The target is the TRAP-T-associated universal stress protein TeaD from Chloroflexota.

Target sequence: MYRRILVTLDGSLLAEQVLPHVRAVLEGLKDVQVYLLSVAQVVDYAAASAMAYPMSMLPSRVVDEEAERRRIETDLRDYLRGIEHQLARESVTVSSEVRFGRPAEEIISFANDMKIELIAMSTHGRSGLARWAYGSVADRVLHAARCPVLLVRAK

Starting nanobody, numbered sequentially along its chain: QLQLQESGPGLVKPSETLSLTCTVSGGPVSGVNLSNGWIRQPPGKGLEWIGHIYYRGRTNYNPSLENRVTISVDTSKNQFSLKLSSVTAADTAVYYCARVEFTYLFGTVSAVRGQGTLVTVSS

Here is the predicted structure of the unmutated complex.
Amino acid sequence: MYRRILVTLDGSLLAEQVLPHVRAVLEGLKDVQVYLLSVAQVVDYAAASAMAYPMSMLPSRVVDEEAERRRIETDLRDYLRGIEHQLARESVTVSSEVRFGRPAEEIISFANDMKIELIAMSTHGRSGLARWAYGSVADRVLHAARCPVLLVRAK
Amino acid sequence: QLQLQESGPGLVKPSETLSLTCTVSGGPVSGVNLSNGWIRQPPGKGLEWIGHIYYRGRTNYNPSLENRVTISVDTSKNQFSLKLSSVTAADTAVYYCARVEFTYLFGTVSAVRGQGTLVTVSS
């Protein structure tokens, strides 16, 4: 049924909760291409660590954005390569890509460009909501996707 | 629940090496979306960033300290550590460990730090 599947990951254990469900879908398929995608942004880790509690602003540091982008890309590619090895089988080809930008836009653009037939991703419900709350990325993907979306509610 | 706890000697002699350990409970110490680090606050002064360690051991240190600082991870004990060599009285501070998690797909950056531990450099 599905021949081109997109799986979105960000390195968190929450995002990885999609993987058992992807494995279940793959059990019934042959000649499948799986695409792993991580969408990233540059983050000032020094400032983020100093804001570990909401108490105070610490002196900021100028982050070398090009060096930090290269570090993030290198680390995410290495991470995704590990996932490729976990998923790849005789009947399942796995490739990966790292993009920088807004997650929902990059996910939808990738899905359209590669003619993806299933998007698989995790979402985390908003705290304090009674039911059926999605994170903003999952909500945008659901509204714009032109193919089925498998959403896994991360716990 | 995720918790960080600093441990190590509260008193260090000048010229020796300050060594602290941060034990992580309720989550992994290693991951591509994680940054583990140290900050400190000298008495009567603002917070000072010391450095972070990332996935696969890559580090970024405060340039003013970088020739004296080593941050490392022990995944078997779920701990990360700080070593600061050749200490002086200027290194007396409350030291905090911190863990930053980037859950970009969910649109969040979160951080947790320990309670802090006072280290005094004195003869």

All complexes here are computer models, and every binding outcome is predicted from them rather than measured.

The starting nanobody is the template until a mutant improves on it. Its CDR1 residue S35 rests against target Y45. What does S35V do?

Result: The swap is predicted to be harmless, and the template stays. Valine still meets Y45, so either small side chain seems to fit.

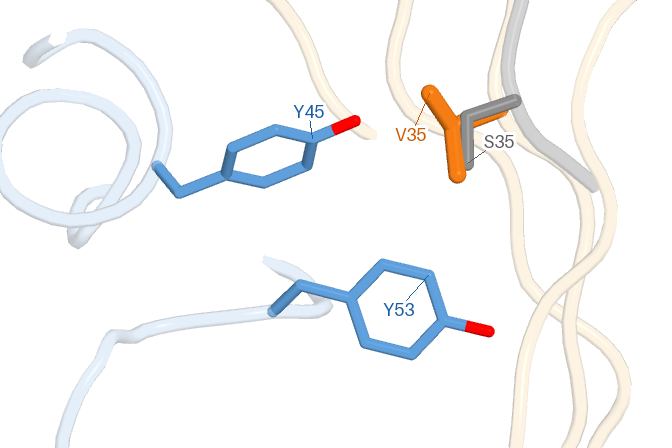
S35V beside target Y45 and Y53, with the old side chain gray, the new one orange and target residues blue. In every panel, a dashed line is a polar contact in that particular model; some don't hold up in repeat predictions, and the text doesn't count them.

In CDR2, Y55 lies against target helix residues D75, D78 and Y79, while A111 in CDR3 touches target A52. How does Y55K+A111V fare?

Result: Predicted affinity is much lower. V111 keeps the A52 contact, but K55 finds no stable partner despite the nearby aspartates. Losing the ring is the likelier cause, though neither swap is tested alone.

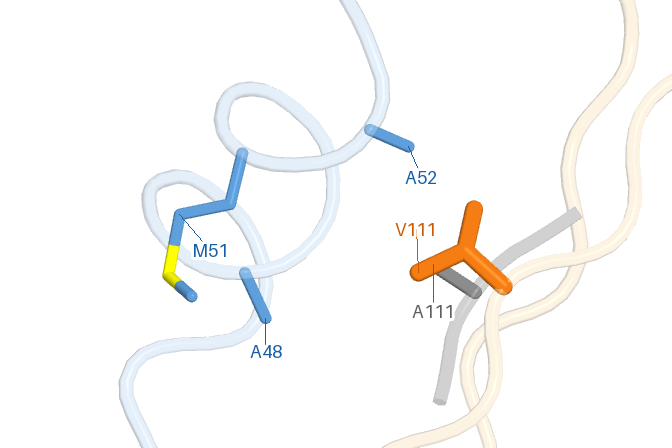
A111V with target A48, M51 and A52.

Binder Y61, in CDR2, only grazes target R61. Does Y61H matter?

Result: Predicted affinity is essentially unchanged. Histidine makes no lasting target contact, and there was probably little to lose.

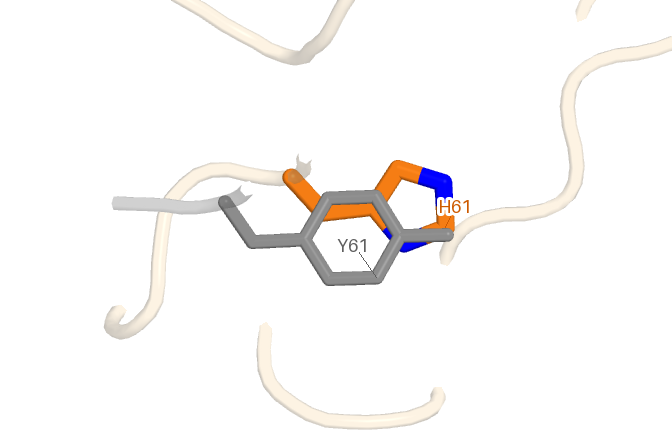
Y61H, with no target residue near enough to draw.

What follows from Y55L+Y61A, which replaces both the tyrosine on target D75, D78 and Y79 and the one near target R61?

Result: The pair is predicted to be harmful. L55 merely brushes D75, and A61 has no steady partner. Since binder position 61 tolerates histidine, the loss probably comes from position 55, where leucine covers less of the helix.

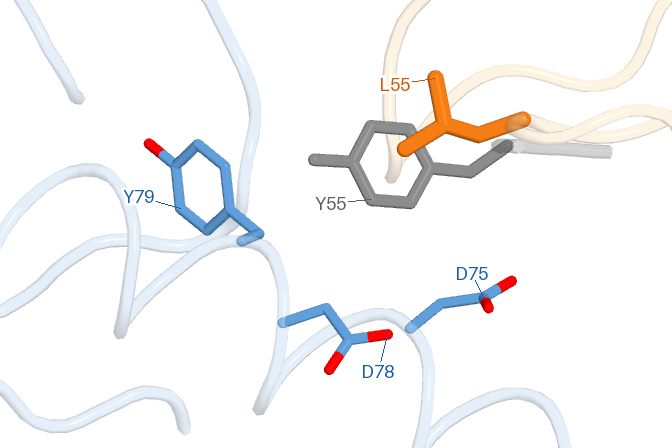
Y55L facing target D75, D78 and Y79.

In CDR3, T103 lightly touches target D10 and S12, and V109 skims target A48. What about T103N+V109I?

Result: This mutant is predicted to be harmless and is not adopted. N103 remains peripheral, while I109 settles against target A48 and M51. Binder Y104 loses target P103, so gains and losses may cancel.

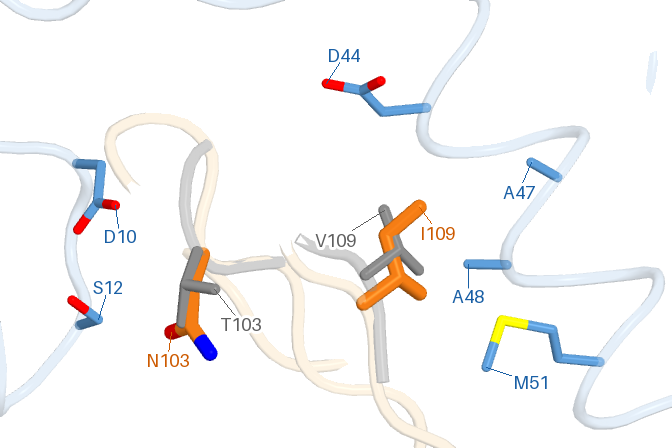
T103N+V109I among target D10, S12, A48 and M51.

Binder S35 touches target Y45. Y104, in CDR3, contacts target V39, A40, Q41 and P103, and its backbone hydrogen-bonds to target D10. What does S35F+Y104R do?

Result: Predicted affinity is far lower. The complex cannot be modeled reliably, so the new contacts are unknown. Crowding at position 35 or a charge in the largely nonpolar surroundings of 104 could be responsible.

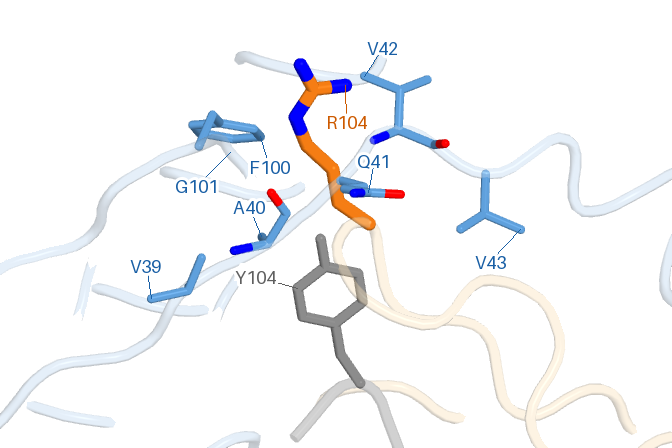
Y104R overlaid on the template's pose, near target V39, A40, Q41 and V43.

CDR3 residue F102 leans on target V43. How does F102D compare?

Result: The swap is predicted to be harmful. Aspartate makes only glancing contact with target D10, V43 and Y45. It gives up nonpolar contact and may be repelled by D10.

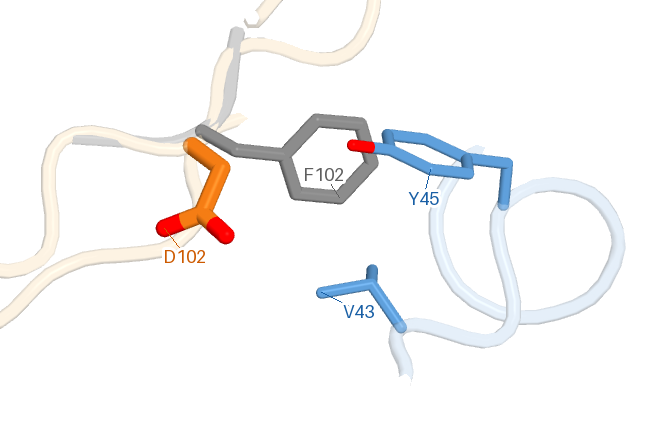
F102D next to target V43 and Y45.

Y54, in CDR2, sits against target Y45 and R71, and binder F102 against target V43. What happens with Y54K+F102E?

Result: Predicted affinity is much lower, and no dependable pose emerges. Lysine near R71 and glutamate near target D10 could each meet a like charge, but their effects cannot be separated.

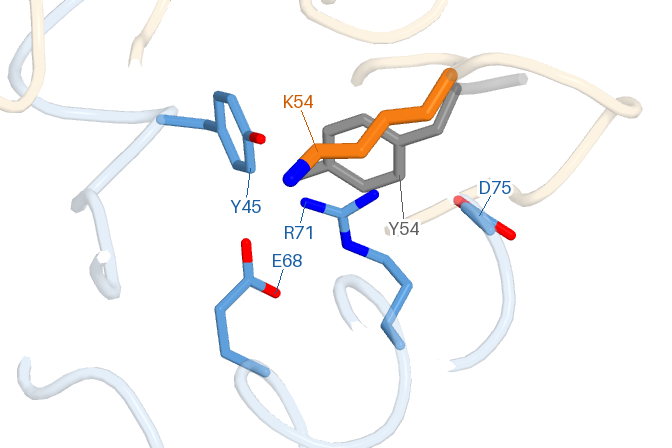
Y54K overlaid on the template's pose, with target Y45, E68, R71 and D75.

N33, in CDR1, touches target loop residues G11 and S12. L105, in CDR3, contacts target T8 and D10, its backbone hydrogen-bonding to D10. How does N33L+L105F fare?

Result: Together they are predicted to be very harmful. The pose shifts, L33 leaves the loop for target L76, and F105 meets target T8, D10, M121 and V137. Binder S35 and H52 both lose target Y45. Releasing the loop may be costly, though this mutant isolates neither swap.

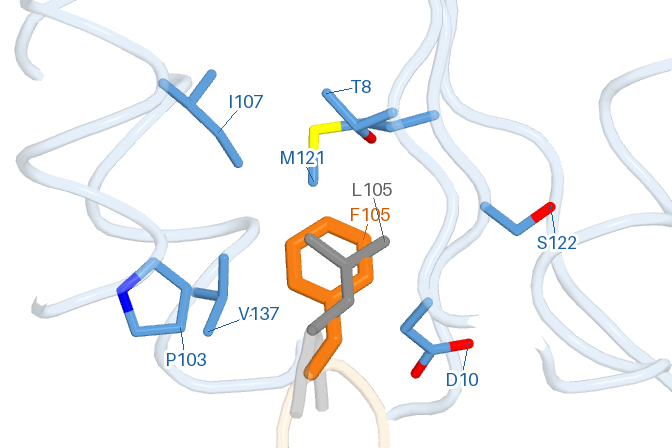
L105F amid target T8, D10, M121 and V137.

H52, in CDR2, hydrogen-bonds to target S49 and the backbone of Y45, while V100, in CDR3, touches target A48 and S49. What does H52Q+V100D do?

Result: Predicted affinity is higher, and this mutant becomes the template. The binder shifts, with Q52 hydrogen-bonding to target S56 and R61. D100 lies against target P54 and M55, bonding to the M55 and S56 backbones and the S56 side chain. Framework I39 and W49 gain target L58 and S60, respectively, and binder Y54 bonds to R61. This new polar network plausibly explains the gain, which belongs to the pair.

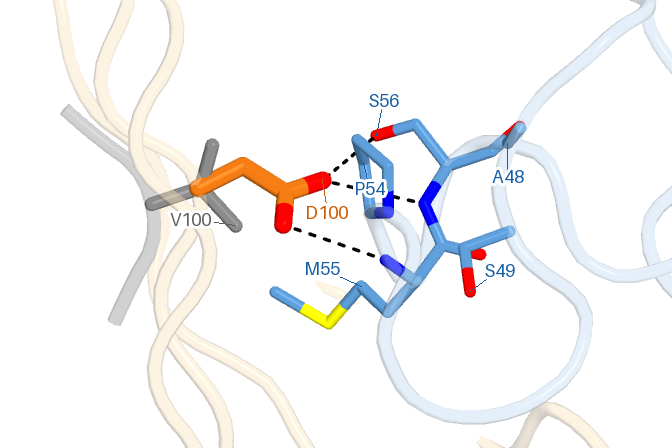
V100D with target A48, S49, P54, M55 and S56.

In the new template, N33 still touches target G11 and S12. What is the effect of N33G?

Result: The swap is predicted to be strongly harmful. Glycine holds no steady contact, and binder Q52 loses its bond to target S56. Asparagine probably anchors CDR1 to the target loop, and glycine may also add unwanted flexibility.

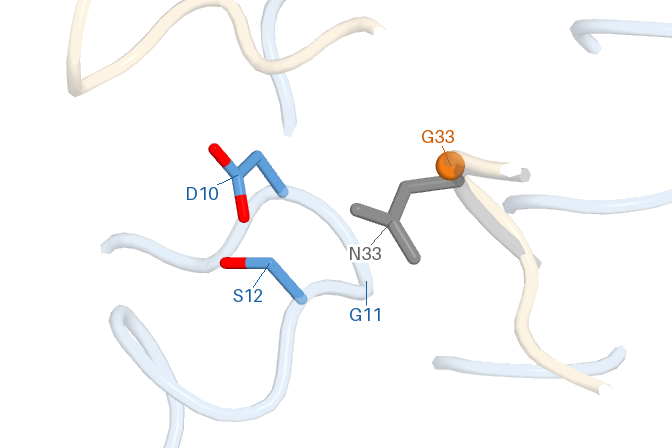
N33G beside target D10, G11 and S12.

Binder F102 now rests on target Y45. How does F102K compare?

Result: Predicted affinity is about level, so the template keeps phenylalanine. Lysine skirts target D10, V42, D44 and E68. These mostly acidic neighbors may explain why it is tolerated where aspartate was not, although the templates differ.

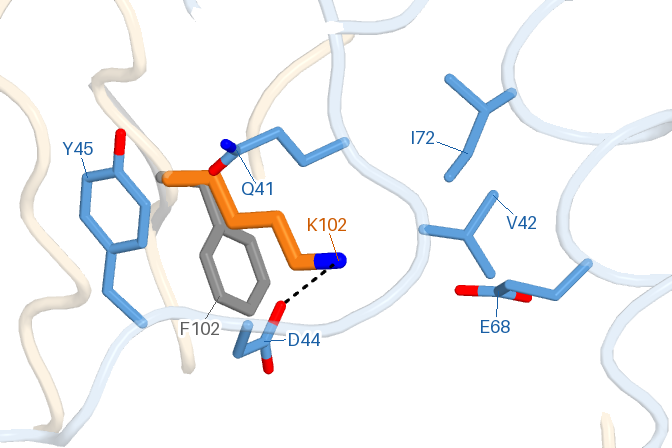
F102K near target V42, D44, Y45 and E68.

Binder N33 contacts target G11 and S12, while binder Y54 bonds to target R61 and lies along R71. What about N33D+Y54H?

Result: Predicted affinity is lower. D33 keeps the loop contacts, and H54 keeps R71 but loses the bond to R61. Either that loss or a negative charge near target D10 could account for it.

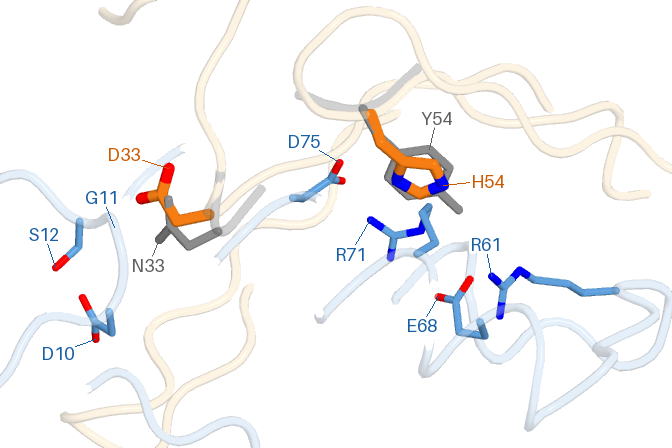
N33D+Y54H with target D10, G11, S12, R61 and R71.

V32, in CDR1, nestles among target G11, D75, L76 and Y79. What does V32P change?

Result: It is predicted to be harmless, and valine stays. Proline reaches the same residues, suggesting that a compact nonpolar side chain suffices. The salt bridge to target D78 passes from binder R56 to R58.

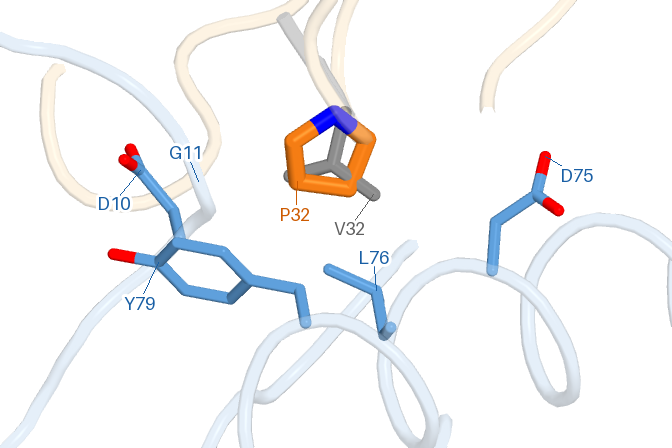
V32P among target G11, D75, L76 and Y79.

Binder L105 touches target T8, L9 and D10, with a backbone hydrogen bond to D10. How does L105F fare alone?

Result: The swap is predicted to be helpful and joins the template. F105 contacts target D10, V39, P103, I107, Y134 and V137, and its backbone bonds to target Q41. Binder N33 gains hydrogen bonds to the target backbone at D10 and G11. The larger ring seems to fill a hydrophobic pocket. This casts suspicion on N33L in the earlier pairing, though that template also lacked H52Q+V100D.

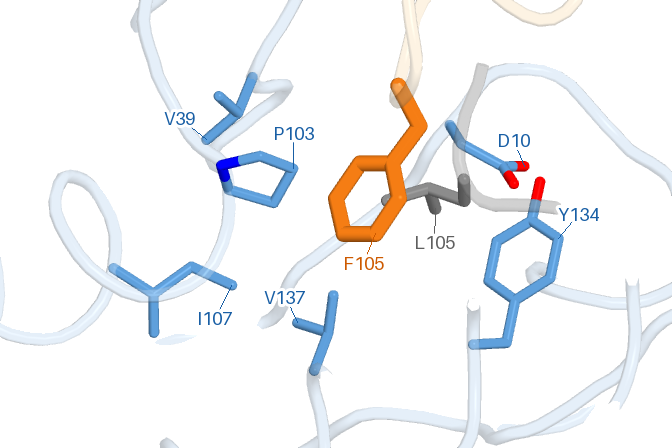
L105F, with the old binder overlaid on the new pose, among target D10, V39, P103, I107, Y134 and V137.

The best design carries H52Q+V100D+L105F, and its predicted affinity is far higher than the starting nanobody's.

Final sequence: QLQLQESGPGLVKPSETLSLTCTVSGGPVSGVNLSNGWIRQPPGKGLEWIGQIYYRGRTNYNPSLENRVTISVDTSKNQFSLKLSSVTAADTAVYYCARDEFTYFFGTVSAVRGQGTLVTVSS

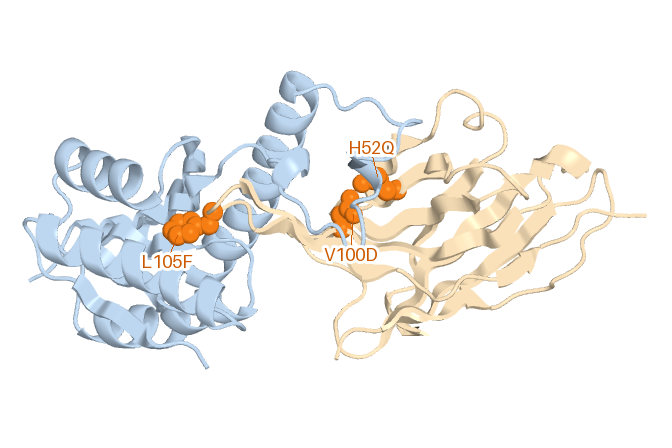
The final complex, with the target pale blue, the binder pale orange and the changed side chains as orange spheres.

Against TeaD, the predictions favor an aromatic CDR3, with F105 in the pocket around target V39, I107 and V137, flanked by binder Y104 and F106. They favor binder Q52 and D100 together, as hydrogen-bond partners for target R61 and the M55 backbone. They also favor keeping binder N33 on the target's D10 and G11 loop, binder Y54 by target R61 and R71, and binder Y55 across the helix bearing target D75 and Y79.

Binder positions 32, 35, 61, 103 and 109 tolerate the modest swaps tried, and 102 accepts lysine. The clearest things to avoid are glycine at 33 and aspartate at 102. With less certainty, because they appear only in pairs, the predictions also disfavor leucine or aspartate at 33, a bulky ring at 35, glutamate at 102, and replacing the tyrosines at 54, 55 and 104.